# Changing a minibinder against a PepSY-like protein from Bacteroides

The target is a putative beta-lactamase-inhibitor-like, PepSY-like domain-containing protein from Bacteroides; the sequence shown may be just one domain.

Target sequence: MKLKMYFALLAMGMIGLQSCSNDNDDDLPSSKVPEVVRNTFDSNFSNTSNLSWETKTVSKGQYYKAEFNNKSDNGYKTEAWYTADGTWYMTETEMPYNAIPQAVKTSFESSEYASWKRDNEVDRIERAAVKEIIYIIEVESPQDVDMDLHYSADGILIKAVNDDGDGDNESLLPDTPSEMMTAATEFIQENYPNARIIEIEAEHGVIEIDIIHDNRSKEVLLSTTYEWISTSWDVYTLPAKVTEAINASQYSGYVVDDAEYFETPAGNYYLVELEQGKNEVKVKITEDGQII

The starting design is a helical minibinder of 92 residues.

Starting sequence: MTEELVERYAAAYLHVYRILKENGVPLPEDEARFMEEGLPFPESQLFFRARALLRLLGKAILNGIPMSGRMREDLDLARRLVEIRFEEKAAR

This is the structural model for those sequences.
């Protein structure tokens, strides 16, 4: 009986725009927030209003999330994430599109997503584990495809993530052991001079590192023993020899959907996603036009 | 067929590429070779390559190059090609 009223409130959507309010059964009284967490919060944010707390349980543990308006930052709606020992992990700030860096606006407005419906609010993400700031623009196509576009502050699109309707960016919380973080960081510093680390994740038996290097977003994969597996990035054109190889193959006439360039210890190649009707394939093709 | 559209795209790409080169904006060597070789790209890559033209135009804007009437036509072409691709993928 109690849950039906909450569904009606959630369905209105607009309530969330003014939320961080006090009033629902989900709010945690401040007396149940560990003193060390409250003390760290007070040292992080000195001028706030509409403060509320909740607990969040994610795959890697339990967090205390503060929701508030940050009067020191234009009163923007802000969420800050802590563990029970008072360690800060992430701050999410909702800010107007017109207040984000010009480089991000220019990159979005010249992107394939520019005609999609855009949220007016953009999430600025600050994390303890990596110093790079991310801006997330949420868009929806006329065909109701939802995407979260992750930009660096200088306007490099890091990734486009299909939005699953979760309003929190919990996937950005750290879940990687500190020794893996250290080893991955050292690998990048040694092998990718001037690279900026965006994210380090241990998933599917590998260590996945997103970096900005040579003015592009790259993905570096390491084994769990820190051996290099691959480095890859999106490409938007193909060399003539690769095009010729496709046209001379069984994939002649297939549409090219996407392509990536891969560097590996065994050699380099393009991974080309090809489609004909309902047939979808990914094909590895060297720069010299050899299909492998 | 889309032969005229491929030719319009190639002309637009070359136009923006030349503007960037004349203004000293760094460009990838592989794209320079494609343009210098003058190879017609296949229509099977038209919508995939539309994003490359968008990225060149974005570079022009970021480097303060004024948007001419012809560059606006190039942008409109690239945007339309990308829209067609999304419509096709959504229809499955």
């Amino acid at each position: 009986m109690k849950l039906k009223m909450y569904f009606a409130l959630l369905a209105m959507g607009m309530i969330g725009l003014q939320s961080c309010s006090n009033d629902n059964d989900d709010d945690l009284p401040s007396s149940k927030v560990p003193e060390v967490v409250r003390n760290t919060f007070d040292s992080n944010f000195s001028n706030t209003s509409n403060l509320s707390w909740e607990t969040k349980t994610v795959s890697k543990g339990q967090y205390y999330k503060a929701e508030f308006n940050n009067k020191s930052d234009n009163g923007y709606k802000t969420e800050a994430w802590y563990t029970a020992d008072g360690t800060w992990y992430m701050t999410e700030t909702e800010m107007p599109y017109n207040a984000i860096p010009q480089a991000v606006k220019t990159s979005f407005e010249s992107s394939e997503y520019a005609s999609w419906k855009r949220d007016n609010e953009v999430d600025r993400i600050e994390r303890a584990a990596v110093k790079e700031i991310i801006y997330i623009i949420e868009v929806e196509s006329p065909q109701d495809v939802d995407m979260d576009l992750h930009y660096s502050a200088d306007g490099i699109l890091i990734k486009a993530v299909n939005d699953d309707g979760d309003g929190d960016n919990e996937s950005l919380l750290p879940d990687t052991p500190s020794e893996m973080m250290t080893a991955a960081t050292e690998f990048i510093q040694e092998n990718y001079p001037n690279a900026r680390i965006i994210e380090i994740e241990a998933e599917h038996g590998v260590i996945e590192i997103d970096i900005i290097h040579d003015n592009r977003s790259k993905e570096v994969l390491l084994s769990t023993t820190y051996e290099w597996i691959s480095t890859s990035w999106d490409v938007y054109t193909l060399p003539a020899k690769v095009t010729e190889a496709i046209n001379a193959s069984q994939y002649s006439g297939y549409v090219v959907d996407d392509a990536e360039y891969f560097e590996t210890p065994a050699g380099n190649y393009y991974l080309v996603e090809l489609e004909q009707g309902k047939n979808e394939v990914k094909v590895k093709i060297t720069e010299d036009g050899q299909i492998i | 067929m889309t032969e005229e559209l491929v030719e319009r795209y190639a002309a637009a790409y070359l136009h923006v590429y030349r503007i960037l080169k004349e203004n000293g904006v760094p460009l990838p060597e592989d794209e320079a070779r494609f343009m210098e070789e003058g190879l017609p790209f296949p229509e099977s890559q038209l919508f995939f390559r539309a994003r490359a033209l968008l990225r060149l135009l974005g570079k022009a804007i970021l480097n303060g190059i004024p948007m001419s009437g012809r560059m606006r036509e190039d942008l409109d072409l690239a945007r339309r090609l990308v829209e067609i691709r999304f419509e096709e993928k959504a229809a499955r």

The site on the target includes a strand running through V256 to A259, a loop around Y236 and T237, and a helix bearing A103 and T106 that leads into the loop holding E112. The binder meets it mainly with helices 3 and 4.

All structures and binding changes described here are computed predictions, not measurements. Each candidate is built on the incumbent, the best design so far, and compared with it.

## S44L and Q45L

Incorporating S44L and Q45L is predicted to reduce affinity sharply. In the incumbent, binder S44 in helix 3 makes a backbone-to-backbone hydrogen bond with target V256, while Q45 hydrogen-bonds to target T243 and rests against V256. The candidate cannot be placed reliably on the target. Leucine side chains cannot hydrogen-bond, which may matter here, but the two effects cannot be separated. Neither change is kept.

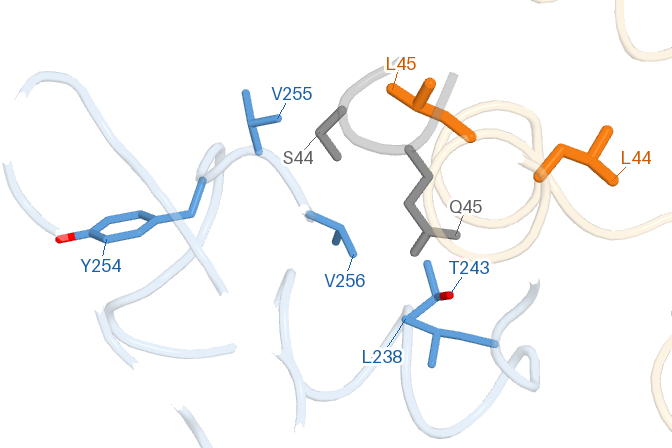
S44L and Q45L, laid onto the incumbent's pose near target T243 and V256, with old side chains gray, new ones orange and target residues blue. These views use one predicted model apiece and draw its polar contacts as dashes; the discussion ignores those that don't recur across predictions.

## L62Q and M71L

In comparison to the incumbent, the binder carrying L62Q and M71L shows essentially no change in predicted affinity. Binder L62, in helix 3, lies against target A103 and T106. Glutamine keeps the T106 contact and hydrogen-bonds to the A103 backbone, perhaps an even trade for the lost packing. Binder position 71, in helix 4, makes no lasting target contact with either side chain. The incumbent stays.

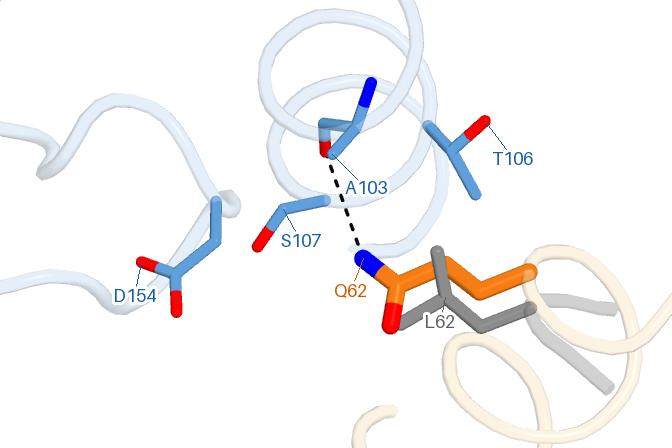
L62Q beside target A103, T106 and S107.

## I61R

The I61R variant is about equal to the incumbent in predicted binding. Binder I61, in helix 3, touches target T106. Arginine preserves that contact and adds a salt bridge to target E109 and a hydrogen bond to S110. However, binder V82 and F86 lose their packing against target E112. New polar bonds often buy little, since the same groups could bond to water instead. The change is dropped.

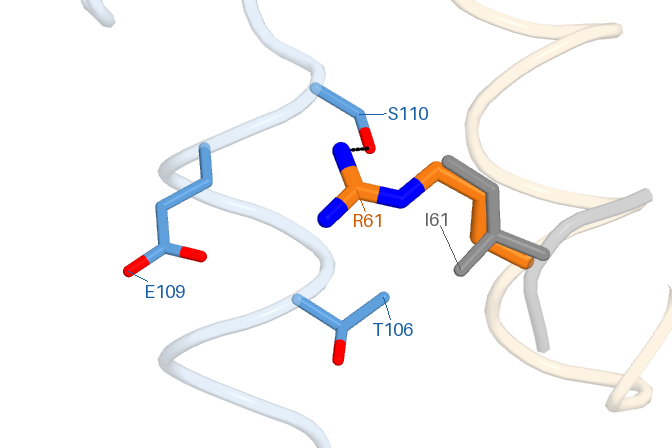
I61R with target T106, E109 and S110.

## I61L

The interaction made by the I61L variant is expected to keep the strength of the incumbent. Leucine, similar to isoleucine in size and hydrophobicity, covers target T106 as before. With arginine also tolerated, binder position 61 seems undemanding. The incumbent keeps its isoleucine.

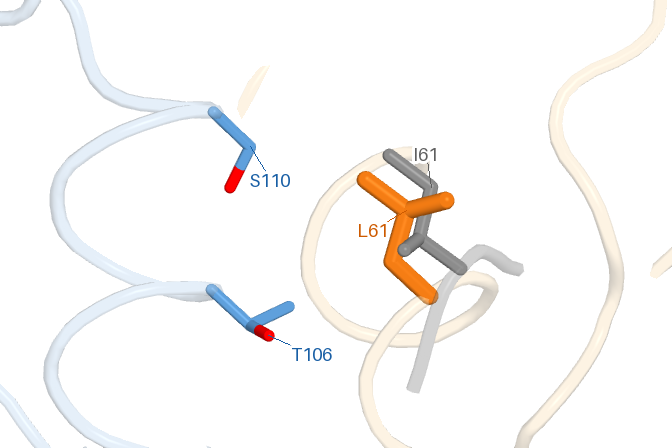
I61L near target T106 and S110.

## K89L

Predicted binding after K89L is on par with that of the incumbent. Binder K89, in helix 4, only grazes target D258, and leucine only grazes target E275. Although this patch is acidic, the lysine's charge apparently contributes little in this design. The change is not adopted.

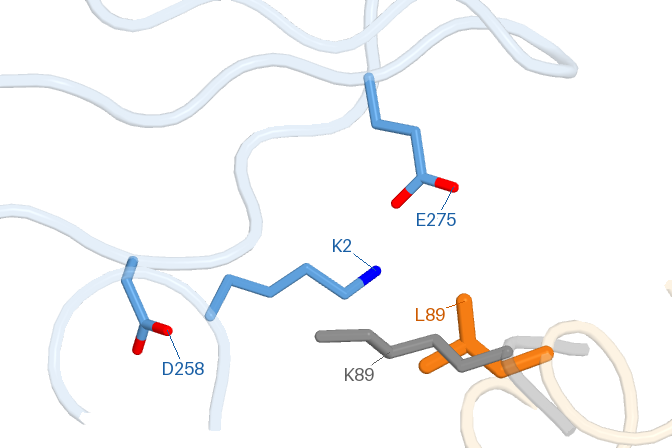
K89L near target D258 and E275.

## L62Q and V82H

Incorporating L62Q and V82H is not expected to alter affinity appreciably. Binder Q62 again bonds to the backbone of target A103 and contacts T106. In helix 4, histidine sits against target E112 as valine does, while binder F86 trades E112 for target S141 and Q143. Both changed positions seem to accept a polar side chain, but the incumbent remains.

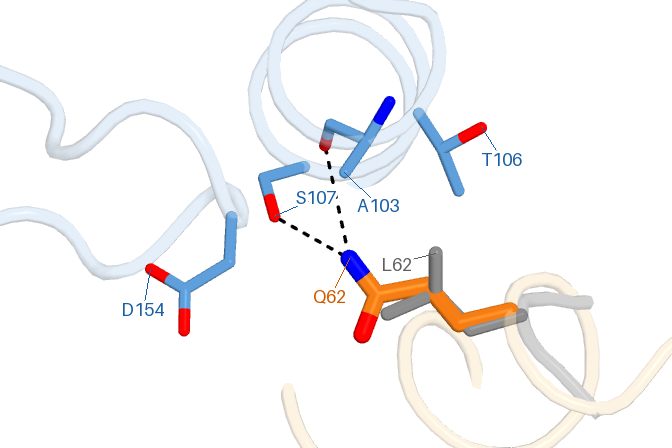
L62Q with target A103, T106 and S107.

## R51N and A90L

In comparison to the incumbent, the binder carrying R51N and A90L shows a predicted loss of affinity. Binder R51, in helix 3, packs against target E112 and Y236, hydrogen-bonds to the D257 backbone and forms a salt bridge with D258. The shorter, uncharged asparagine retains only Y236. In helix 4, binder L90 adds target V145 to alanine's contact with Q143. Losing a long cation among acidic residues is the likelier cause, though neither change is tested alone. Both are discarded.

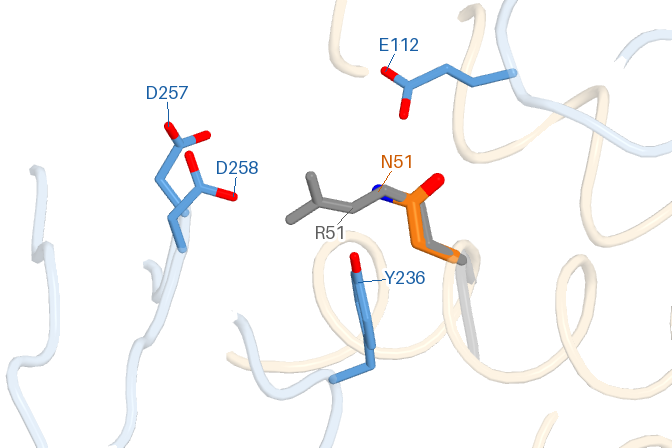
R51N among target E112, Y236, D257 and D258.

## E31R and R49E

The E31R/R49E variant is predicted to be a weaker binder than the incumbent. Binder R49, in helix 3, lies along target T237 and hydrogen-bonds to the L238 backbone; glutamate merely brushes Y236. In helix 2, binder E31 hardly reaches T237, but R31 takes over both of the old arginine's contacts. The contacts therefore do not readily explain the loss, although a negative charge at 49 may be unwelcome near the loop's backbone carbonyls. The pair is set aside.

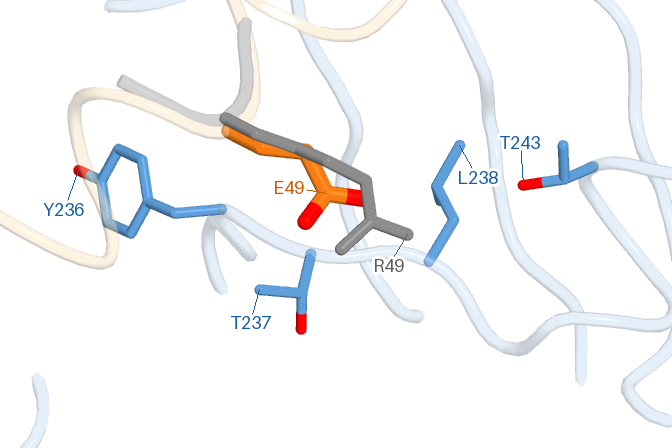
R49E beside target Y236, T237 and L238.

## A52I and G58Y

The interaction made by the A52I/G58Y variant loses predicted strength against the incumbent. Both positions are in the binder's helix 3. Isoleucine contacts target Y236, as alanine does. Binder G58 scarcely meets target T106 and S110, whereas tyrosine presses against S110 and A114. Meanwhile binder R51 loses its bond to the target D257 backbone, and binder I61 and L62 lose target T106 and A103, respectively. The added bulk may unseat the helix. Neither change is retained.

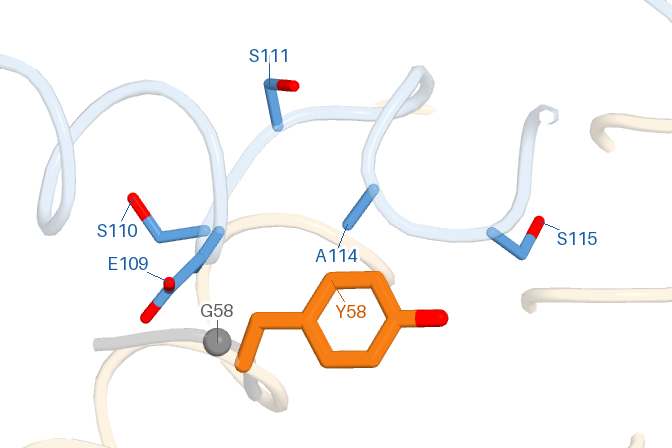
G58Y near target S110 and A114, with the old binder laid onto the new pose.

## A52M and G58H

Binding after A52M and G58H is computed to be worse than that of the incumbent. Binder M52 reaches target T237 as well as Y236, and H58 rests on target S110. The contacts grow, so they offer no clear explanation. Enlarging both small residues has again proved unfavorable, suggesting limited room at one or both positions. The incumbent is unchanged.

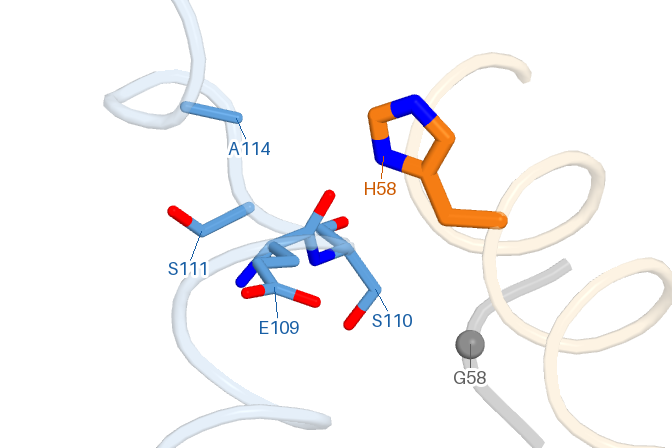
G58H near target E109, S110 and A114.

## F48L

Incorporating F48L is predicted to boost affinity. Binder F48, in helix 3, sits between the target's V235–L238 loop and strand residues V256, D258 and A259. Leucine gives up V235 and T237 but keeps the rest. Elsewhere, binder F34, F47 and R85 pick up target T237, D257 and V255, respectively, though these contacts also appear in candidates that do not improve. A smaller hydrophobic side chain may simply fit this space better than a rigid ring. This candidate becomes the incumbent.

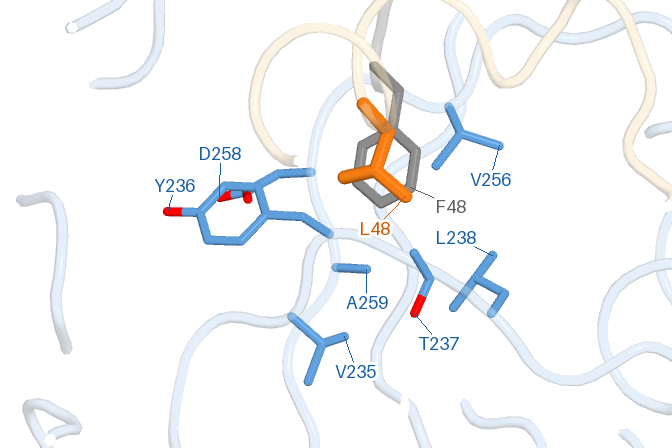
F48L among target V235 to L238, V256, D258 and A259.

## R49V and F86L

In comparison to the incumbent, which now has L48, the binder carrying R49V and F86L shows about the same predicted affinity. Binder V49 loses arginine's contact with target T237 and only skims Y236. In helix 4, L86 keeps phenylalanine's contact with target W116 but not E112. Binder Y13 and R33 newly meet target T237 and P239, respectively, possibly compensating. Arginine at 49 thus seems dispensable in this setting, but neither change is carried forward.

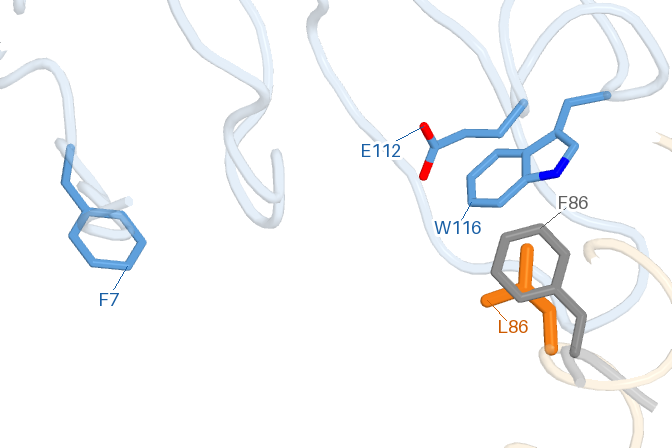
F86L near target E112 and W116.

## D30E and E43I

The D30E/E43I variant is predicted to be a stronger binder than the incumbent. Binder D30, in helix 2, forms a salt bridge with target R216. Glutamate, one carbon longer, keeps it and also reaches T237. Binder position 43, in helix 3, has no persistent target contact before or after. Binder R49 gains hydrogen bonds to target T237 and the Y236 backbone, while L48 loses target V256. A firmer hold on the loop may explain the gain, but the credit cannot be divided between the changes. Both pass into the new incumbent.

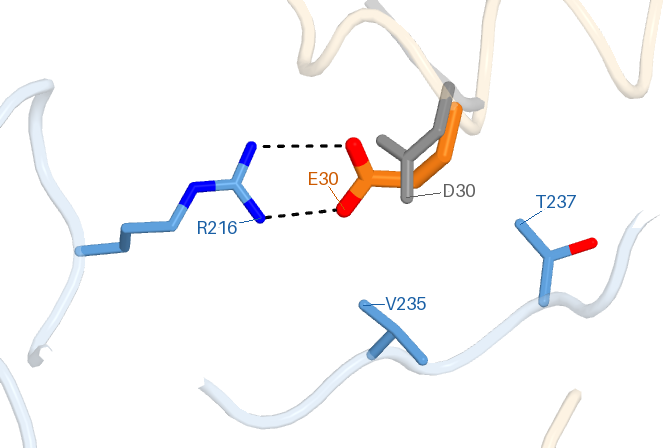
D30E with target R216, V235 and T237.

## S44A

The interaction made by the S44A variant is predicted to lose a great deal of strength against the incumbent. Alanine preserves the backbone hydrogen bond to target V256, yet binder R49 loses its bonds to target Y236 and T237, and binder L54 loses target S111. Only a hydroxyl has been removed. It may help position the start of helix 3, though the contacts do not show how. Serine stays.

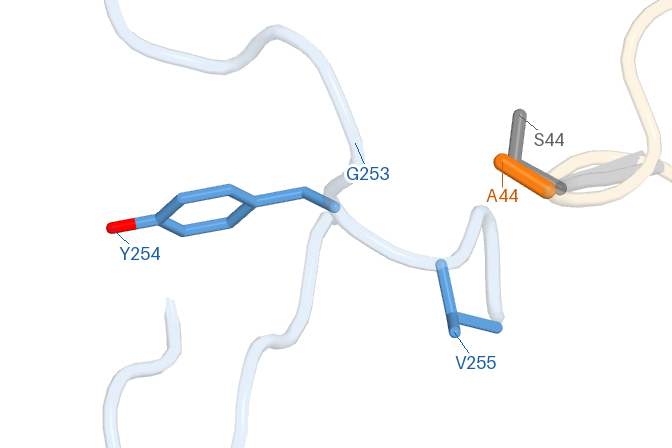
S44A beside target G253, Y254 and V255.

## S44V

Predicted binding after S44V is far worse than that of the incumbent. No dependable pose emerges, so the fate of the bond to target V256 is unknown. Alanine, valine and leucine (the last alongside Q45L) all fare badly at binder position 44. Since they span small to large, the missing hydroxyl is a better common explanation than crowding alone. The change is rejected.

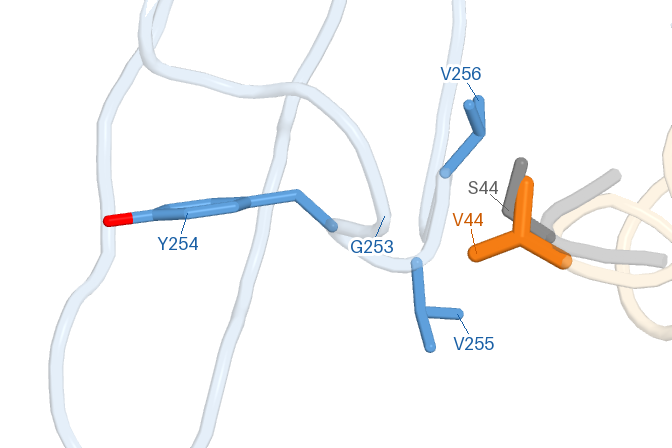
S44V, laid onto the incumbent's pose near target Y254, V255 and V256.

## G58K and R79Q

Incorporating G58K and R79Q is expected to reduce affinity greatly. Binder K58 contacts target S107, in place of glycine's faint contact with T106 and S110. In helix 4, Q79 keeps arginine's hydrogen bond to the target E109 backbone. The binder shifts on the target: R49 loses its bonds to target Y236 and T237, and L54 loses target S110. A side chain at 58 may push the helix aside, but R79Q could also contribute. Neither is kept.

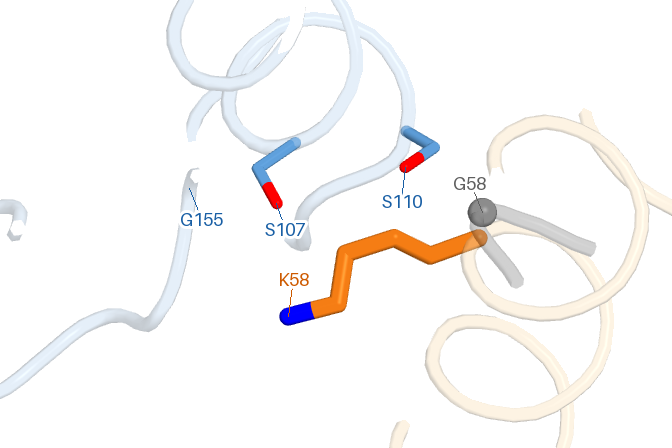
G58K near target S107 and S110.

## R92A

In comparison to the incumbent, the binder carrying R92A shows no real change in predicted affinity. Binder R92, the terminal residue, forms a salt bridge with target E275 and hydrogen bonds with G277 and K278. Alanine keeps none of these. A chain end is usually mobile and exposed, which may make its contacts worth little. The incumbent stands.

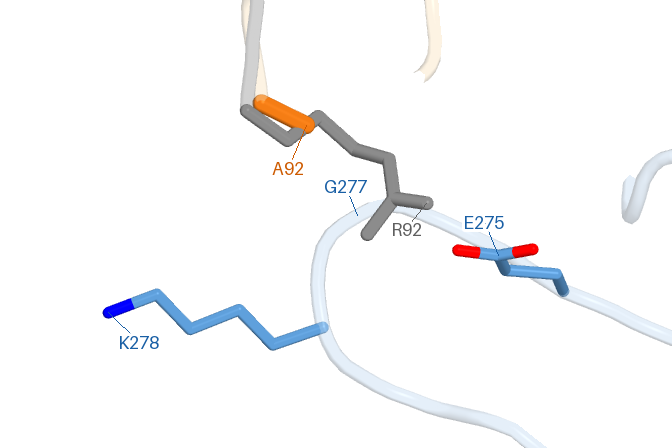
R92A near target E275, G277 and K278.

## The resulting design

The best design carries D30E, E43I and F48L. It is predicted to bind better than the start, and its interface is modelled with confidence.

Final sequence: MTEELVERYAAAYLHVYRILKENGVPLPEEEARFMEEGLPFPISQLFLRARALLRLLGKAILNGIPMSGRMREDLDLARRLVEIRFEEKAAR

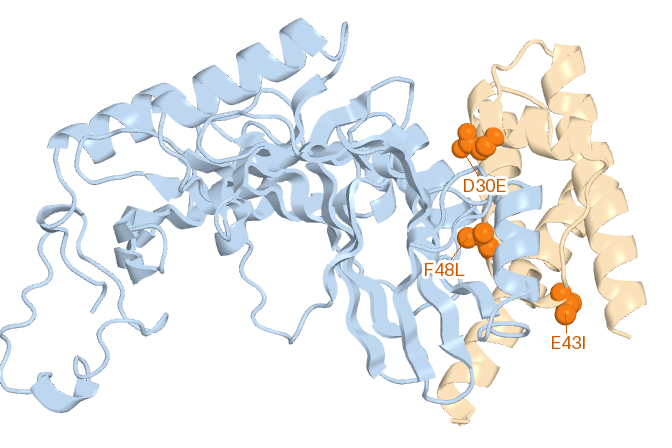
The final complex, with the target pale blue, the binder pale orange and the side chains changed from the start as orange spheres.

## What this target wants from a binder

The predictions favor a binder anchored by helix 3. Serine at binder position 44, beside target V256, is the clearest requirement, and hydrophobic replacements should be avoided. Position 48 does better with leucine than phenylalanine against target Y236, D258 and A259. Position 51 appears to need a long, positive side chain near target E112 and D257. Glutamate at 30, reaching target R216 and T237, is favored together with isoleucine at 43.

The predictions also favor keeping glycine at 58, alanine at 52 and glutamine at 45, and avoiding the E31R/R49E charge swap, though all this evidence comes from paired changes. Binder positions 61, 62, 82, 86, 89 and 92 tolerate the substitutions tried without predicted gain. Against this target, a good fit along the strand and the Y236 loop appears to matter more than extra contacts at the rim.